Side-chain changes in a minibinder against a tetratricopeptide repeat protein

The target, a tetratricopeptide repeat-containing protein from Actinomycetes, or possibly one domain of it: MGRVHEAIALYEQVLVNAERVLGPDHPDALIFRSSLAGAYEAIGRVHEAIALYEQVLVNAERVLGPDHPNTVAARNNLAVAYHGVGRFGEAIALYERAIRDRERIFGAEHPSVLNSRSNLAGA

The starting binder, a 68-residue minibinder: SLTREEWEAKEREEFEALPEEDQAELRRLYRLMRKAAELVKAENPDVPVAKLKYGGSVDVIPAPDFDR

Folding the sequences together gives this model.
């Protein structure tokens, strides 16, 4: 537990500096914010994680476009977070979108598509 | 639409166009990010921010590593 809190402190420090150097909308700054969101989920601060994931997805769609692999990953990650807090309708909508996008981008048999379908089945 | 390799190449070109002091700072920040991820993984070996308790699987969004 203490190592995850140490990681959160590092992520928060890094995010501030990365946003200063790159700008808050830079794809790498979005990666750092997504990593912080994952650390919050790991310690059960899921509502804070969702807020960060929502910000990442909005920015990724705008900056990278809806088809960029990191945008598709961000959408899936938000869906998993919604599922974790029982927001099943919202999670299902995002899973279905992720499946469609990954099939279009990678083909129906790609591992990421199969992963998204497994997540949907669990919902 | 760009392939994954094309996106990675674009990111590397943008990184290399930054002033040297910004490049050095970003390399330091990426190393700290990887250290932070290792700390999370050490306490959550199956879920280094990528796996949730209810059995869902998340996509890891990889941090760039220009030092490899």
């Amino acid at each position: 537990m203490g190592r995850v809190h140490e990681a959160i402190a590092l992520y928060e420090q890094v995010l501030v500096n990365a946003e200063r150097v790159l700008g808050p909308d830079h794809p790498d700054a979005l990666i750092f914010r997504s990593s912080l969101a994952g650390a919050y989920e790991a310690i059960g601060r899921v509502h804070e994680a969702i807020a960060l994931y929502e910000q990442v997805l909005v920015n990724a769609e705008r900056v990278l476009g809806p088809d960029h692999p990191n945008t598709v990953a961000a959408r899936n990650n938000l869906a998993v977070a919604y599922h974790g807090v029982g927001r099943f309708g919202e999670a299902i909508a995002l899973y279905e979108r992720a499946i469609r996008d990954r099939e279009r981008i990678f083909g129906a048999e790609h591992p990421s598509v199969l992963n998204s379908r497994s997540n949907l089945a669990g919902a | 639409s760009l392939t994954r390799e094309e996106w990675e190449a674009k990111e590397r070109e943008e990184f290399e166009a930054l002033p040297e002091e910004d490049q050095a700072e970003l390399r330091r920040l990426y190393r700290l990010m990887r250290k932070a991820a290792e700390l999370v993984k050490a306490e959550n070996p199956d879920v280094p921010v990528a796996k949730l308790k209810y059995g869902g699987s998340v996509d890891v969004i990889p941090a760039p590593d220009f030092d490899r």

The site runs across the target's stacked helices. In the starting model, the binder's second helix lies along a largely nonpolar strip formed by target A7, L10, Y11, V14, A18, V21, L22 and F32, with target R3 at one end and D28 toward the other. The binder's first helix reaches target H68, and a loop near its C-terminus stretches over target I31, N70, A73 and N77 toward R102.

All the structures and binding outcomes here are computational estimates, and none has been measured. Each variant is built on the baseline, meaning the best design up to that point, and is compared with it.

1. Changing L to Y at position 26 is predicted to destabilize the complex. Binder L26 rests against target V21 and L22, a small aliphatic patch that a leucine matches well. The tyrosine variant has no reliable docked arrangement, so there are no new contacts to inspect. A larger, rigid ring with a hydroxyl may simply be hard to fit here. The starting design remains the baseline.

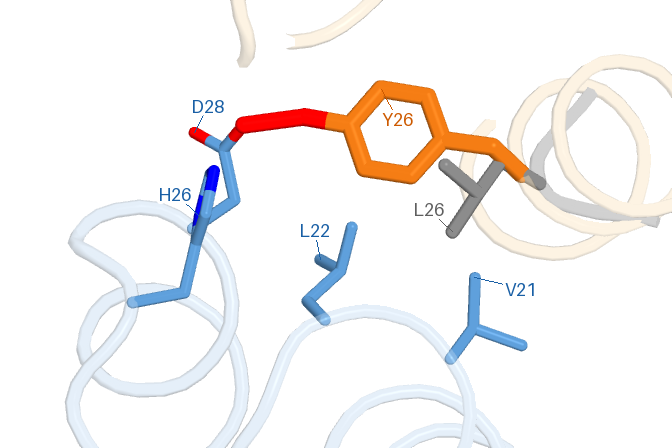
L to Y at binder position 26, with the old side chain in gray, the new one in orange, and target V21, L22, H26 and D28 in blue. Only one of the repeated predictions is pictured each time, with dashes for its possible hydrogen bonds; only those that persist from model to model count as bonds in the text.

2. With M to L at position 33, predicted binding is essentially unchanged. The methionine, in the binder's second helix, lies against target Y11, V14 and F32. Leucine keeps both aromatic partners and trades V14 for S35, while binder I61 picks up target S34. The two side chains are similar in size and hydrophobicity, which probably makes this an even exchange. The baseline keeps its methionine.

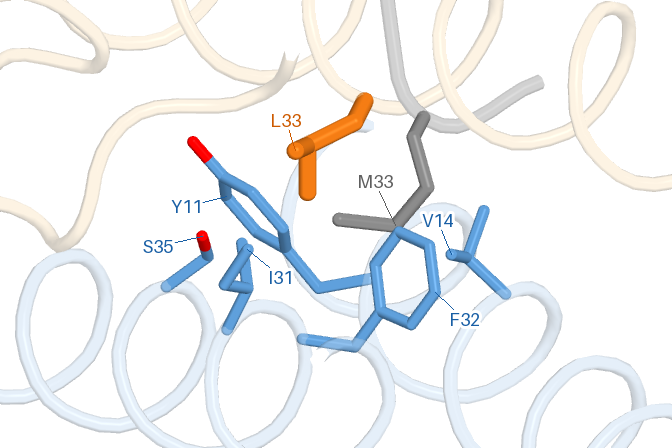
M to L at binder position 33, beside target Y11, V14, I31, F32 and S35.

3. This variant combines A to V at position 36, A to I at position 42 and D to N at position 59, and predicted binding is reduced. In the baseline, binder A36 nestles among target A7, L10 and Y11, and binder A42 only grazes target R3. Binder D59 contacts target A73, hydrogen-bonds to N77 through backbone and forms a salt bridge with R102. The variant cannot be placed on the target with confidence. Crowding by a branched valine at 36 is plausible, but the effects cannot be separated, and none of the changes is kept.

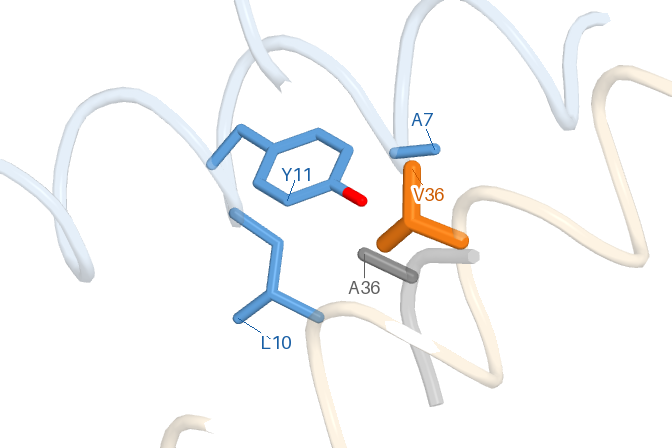
A to V at binder position 36, with target A7, L10 and Y11.

4. Changing E to M at position 14 is predicted to stabilize the complex greatly. The glutamate, on the binder's first helix, hardly reaches target H26, whereas methionine settles against it. A flexible, uncharged side chain can cover a histidine ring without the cost of stripping water from a carboxylate, which may account for the gain. The binder also shifts: its L18 meets target L22, its L26 leaves L22 and gains target F32, and its L52 makes a backbone hydrogen bond to target Y11. Some of the benefit may come from this reseating. The variant becomes the baseline.

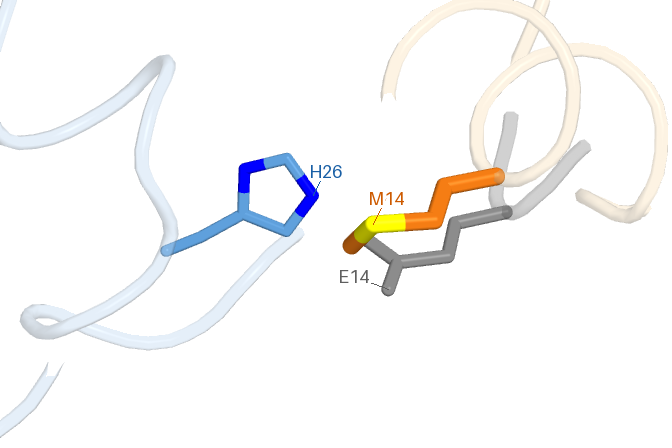
E to M at binder position 14, next to target H26.

5. Predicted binding falls with A to S at position 37. The serine, in the binder's second helix, keeps the alanine's backbone hydrogen bond to target Y11 and adds a bond to the same residue. But the binder moves, and its L29 leaves target F32, its K51 loses a salt bridge with target E41, and its L52 loses the bond to Y11. An added hydrogen bond need not pay for itself, since the hydroxyl gives up water to make it, and serine also favors a helix less than alanine does. A37 stays.

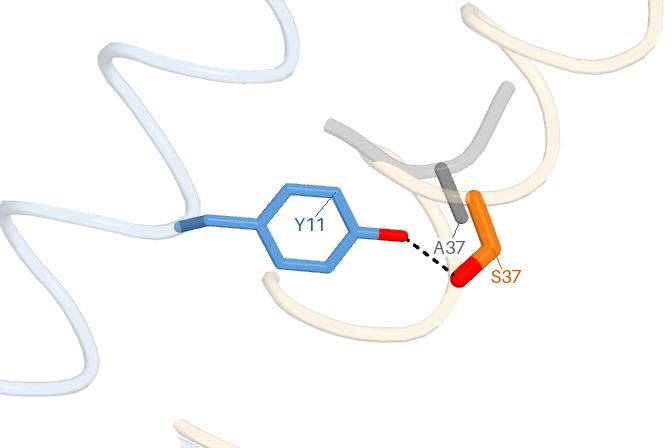
A to S at binder position 37, alongside target Y11.

6. Together, E to R at position 11, M to V at position 33 and L to K at position 52 are predicted to destabilize the complex severely. Binder R11 exchanges the glutamate's hydrogen bond to target H68 for a salt bridge with target D28. Binder V33 retains target Y11 and F32 and touches V14 in place of S35. Binder K52 finds no lasting partner, whereas the leucine lay on target A39 and made backbone hydrogen bonds to Y11 and S35. The binding position shifts as well. Putting a charge where leucine was packed is a likely cost, though no change is tested alone. The baseline stands.

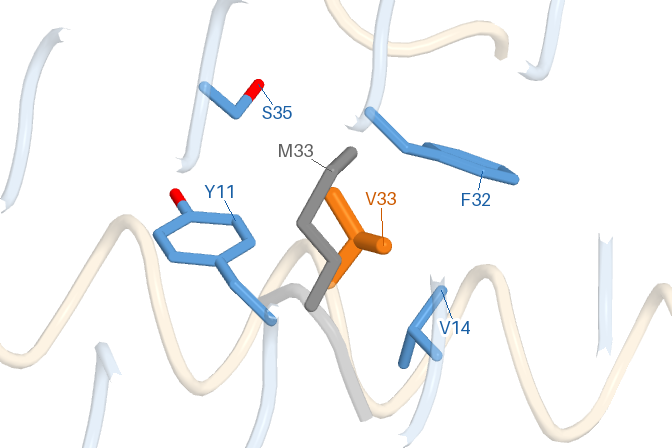
M to V at binder position 33, with target Y11, V14, F32 and S35.

7. For L to V at position 39, predicted binding is reduced. Near the end of the binder's second helix, the leucine spans target R3, E6 and A7. The shorter valine no longer reaches E6, and as the binder shifts, its K35 leaves target L10 and its K51 and L52 lose their polar links to target E41 and Y11. A new contact between binder L32 and target L10 apparently does not compensate. Leucine's reach and stronger helix preference both seem useful, and it is retained.

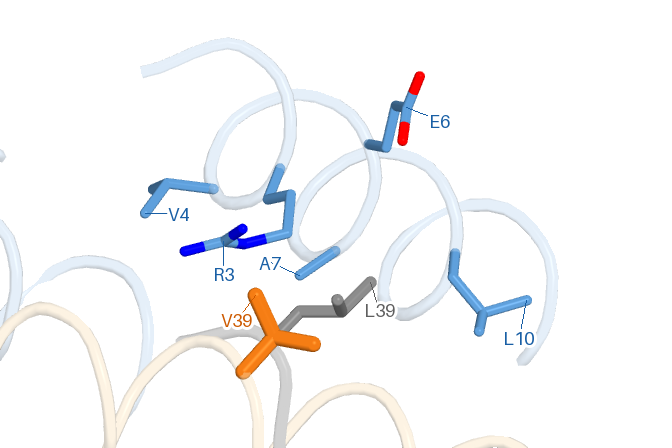
L to V at binder position 39, near target R3, V4, E6, A7 and L10.

8. A variant with E to W at position 25, L to Y at position 29 and L to G at position 32 shows a large drop in predicted binding. All lie in the binder's second helix, where E25 pairs with target R20, L29 fits among target V14, N17, A18 and F32, and L32 covers V14. No dependable model of the complex emerges. Removing a salt bridge, enlarging a well-enclosed side chain and putting glycine into a helix could each contribute. The changes are discarded.

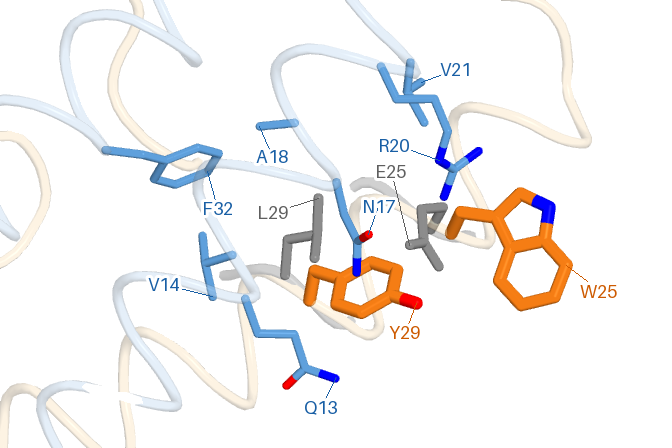
L to Y at binder position 29 and E to W at position 25, with the variant laid onto the earlier design's pose near target Q13, V14, N17, A18, R20, V21 and F32.

9. The combination of M to R at position 33, N to L at position 44 and P to V at position 62 is predicted to stabilize the complex. Binder R33 gives up target Y11 but still lies along F32 and S35 and now hydrogen-bonds to S35, making use of both its aliphatic stem and its polar tip. In the binder's loops, L44 rests on target A42, which the asparagine only brushed, and V62 makes a backbone hydrogen bond to target N70, where proline had no stable contact. Unlike proline, valine has an amide hydrogen to donate. Any of these may help. Binder K51 and L52 again lose their links to target E41 and Y11, so those links appear dispensable. All three changes enter the baseline.

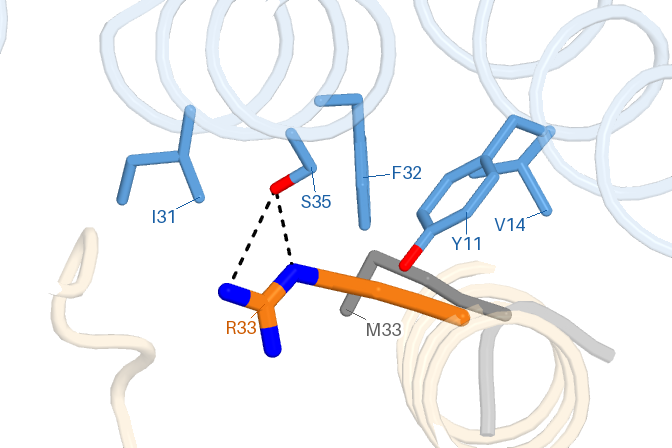
M to R at binder position 33, with target Y11, V14, I31, F32 and S35.

10. With A to F at position 36, E to R at position 43 and L to K at position 44, predicted binding is sharply reduced. The variant has no credible placement on the target. Phenylalanine demands far more room than binder A36 takes against target A7, L10 and Y11. Binder E43 had hydrogen-bonded to the backbone of target M1 and lain against R3 and V4, so arginine there brings like charges together. Lysine replaces a nonpolar contact with target A42. Each is a possible cause, and the baseline is kept.

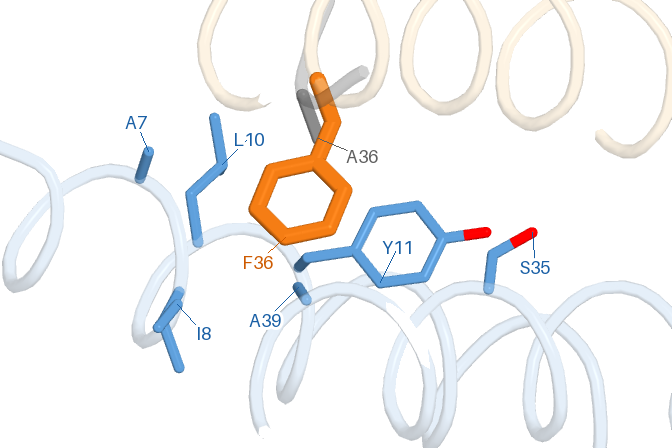
A to F at binder position 36, amid target A7, I8, L10, Y11, S35 and A39.

11. Changing S to N at position 1, E to Y at position 25 and A to I at position 36 is predicted to destabilize the complex strongly. In the baseline, binder S1 touches target D67, and binder E25 only skims target N17 and V21, while binder A36 sits snugly against target A7, L10 and Y11. The docking again becomes uncertain. Valine, phenylalanine and isoleucine at 36 have each accompanied this result, suggesting a tight space, though always alongside other changes. Nothing is carried forward.

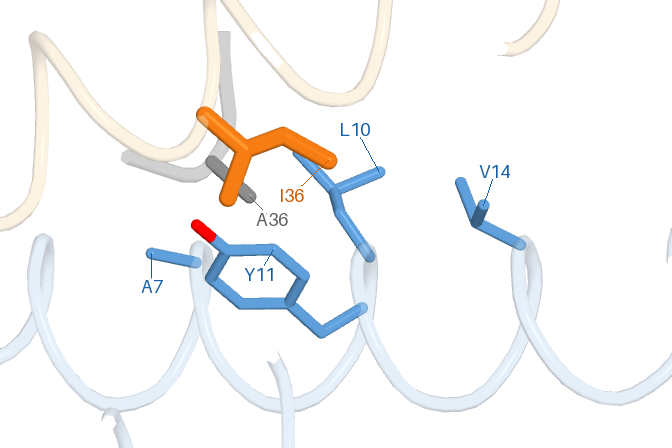
A to I at binder position 36, facing target A7, L10, Y11 and V14.

12. Predicted binding is much reduced by L to V at position 29, D to E at position 59 and I to A at position 61. Binder L29 had packed among target V14, N17, A18 and F32, and binder I61 against target I31, S34 and A73. Glutamate preserves the charge of binder D59, the partner of target R102, but lengthens the side chain. The modelling yields no trustworthy complex. Trimming hydrophobic side chains in both helix and loop is a reasonable explanation, although the glutamate cannot be excluded. The baseline holds.

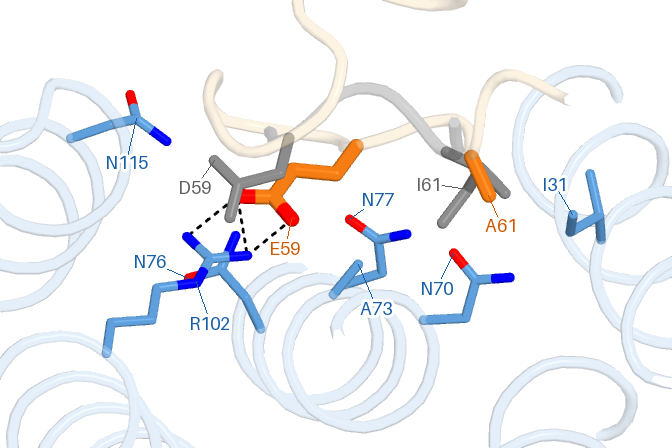
D to E at binder position 59 and I to A at position 61, with target I31, N70, A73, N76, N77, R102 and N115.

13. On its own, Y to S at position 30 is predicted to destabilize the complex substantially. From the binder's second helix, the tyrosine lies across target D28, I31 and F32 and hydrogen-bonds to D28. Serine has a hydroxyl too, but is too short to do more than graze F32. Binder L26 also loses target D28 and F32, regaining L22. The ring probably both fills this part of the interface and holds its hydroxyl within reach of the carboxylate. Y30 is kept.

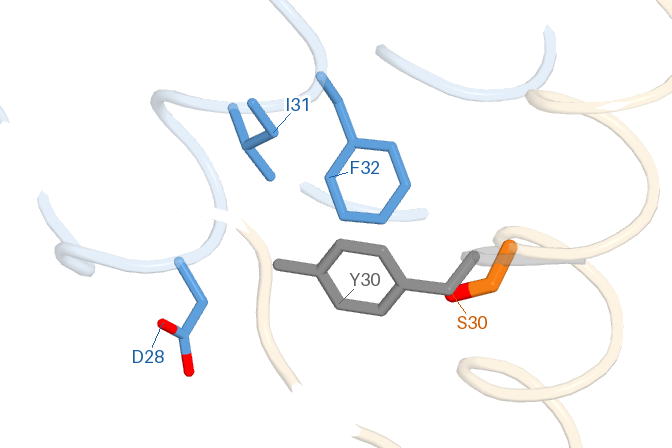
Y to S at binder position 30, beside target D28, I31 and F32.

14. With D to L at position 59, predicted binding is greatly improved. The aspartate in this binder loop had contacted target A73 and N76, made a backbone hydrogen bond to N77 and paired with R102. Leucine makes no persistent contact with the target. Instead the binder shifts, bringing its W7 onto target P69, its R33 onto target Y11 and its A42 onto target R3, while some contacts lapse, including binder Y30 with target I31. The contacts alone do not explain so large a gain, though leucine may let the loop settle differently. This variant becomes the baseline.

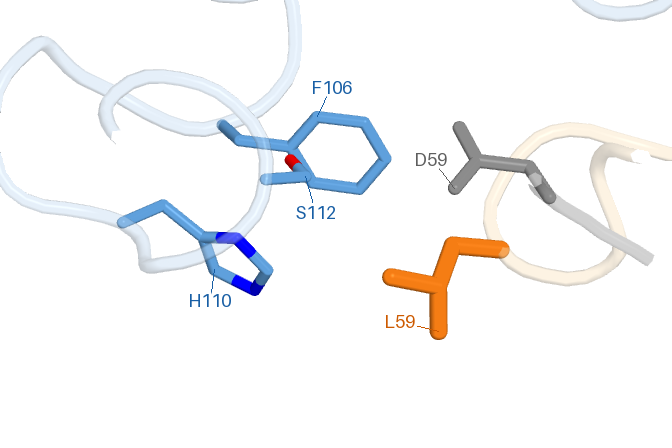
D to L at binder position 59, with the old binder laid onto the new pose and target F106, H110 and S112 shown.

15. Changing K to L at position 51 leaves predicted binding about the same. The lysine, in the binder's third helix, lies over target G38 and in this baseline forms a salt bridge with target E41. Leucine keeps G38 and replaces the ion pair with packing on target A42. The nonpolar contact seems to be worth about as much as the charged one. The baseline retains K51.

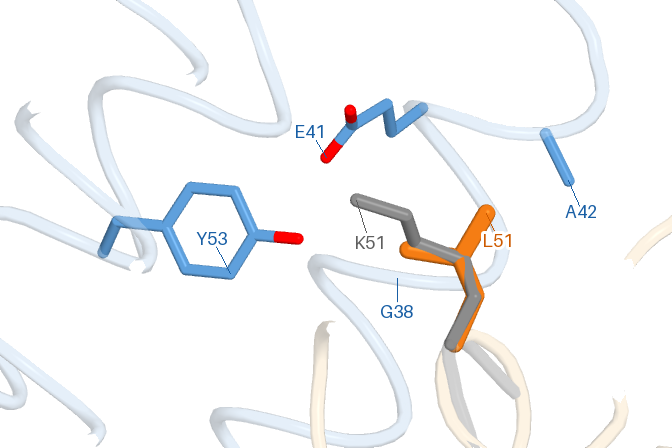
K to L at binder position 51, near target G38, E41, A42 and Y53.

16. Combining K to L at position 51, K to V at position 53 and V to P at position 62 is predicted to destabilize the complex. Binder L51 behaves as it did alone, and binder V53 preserves the lysine's backbone hydrogen bond to target S35. Proline at 62, however, loses the valine's packing on target H68 and P69 and its backbone bond to N70, and only brushes target I31. Since L51 alone was neutral, suspicion falls mainly on the proline, though V53 may contribute. The changes are not adopted.

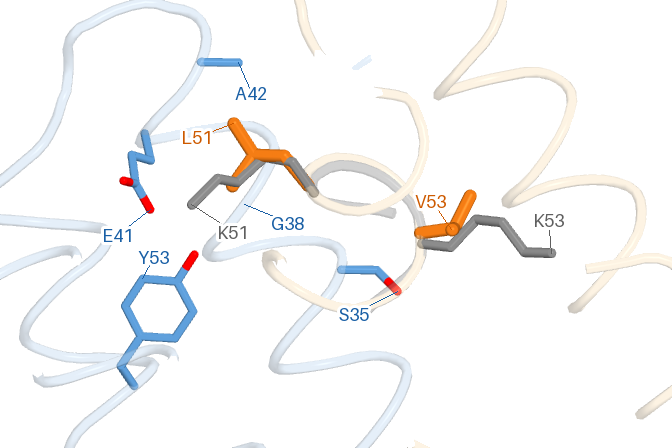
K to L at binder position 51 and K to V at position 53, with target S35, G38, E41, A42 and Y53.

The best design is variant 14, which carries E to M at position 14, M to R at position 33, N to L at position 44, D to L at position 59 and P to V at position 62. Its interface is modelled with confidence, and its predicted binding is far better than that of the starting design.

Its sequence is: SLTREEWEAKEREMFEALPEEDQAELRRLYRLRRKAAELVKAELPDVPVAKLKYGGSVLVIVAPDFDR

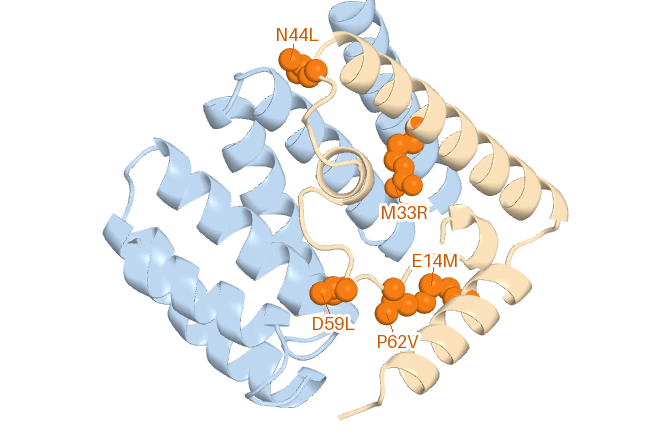
The whole final complex, with the target in pale blue, the binder in pale orange and the side chains that differ from the start as orange spheres.

For this target, the predictions favor a helix laid closely along the strip from target R3 to F32. The clearest requirements are a tyrosine at binder position 30, covering target F32 and hydrogen-bonding to D28, and leucines at 26 and 39, with alanine preferred to serine at 37. On the weaker evidence of combined changes, they also favor leucine at 29 and a small alanine at 36. Position 33 accepts methionine or leucine, and the best design has an arginine there that reaches target S35.

Around this helix, the predictions favor methionine at binder position 14 against target H26, leucine over aspartate at 59, and probably valine over proline at 62, where the backbone bonds to target N70. Position 51 can be lysine or leucine. They argue against shortening the helix's packing side chains, forcing bulk into its close contacts and, more tentatively, putting positive charge at 43, 44 or 52. A salt bridge or an added hydrogen bond is by itself no assurance of better predicted binding.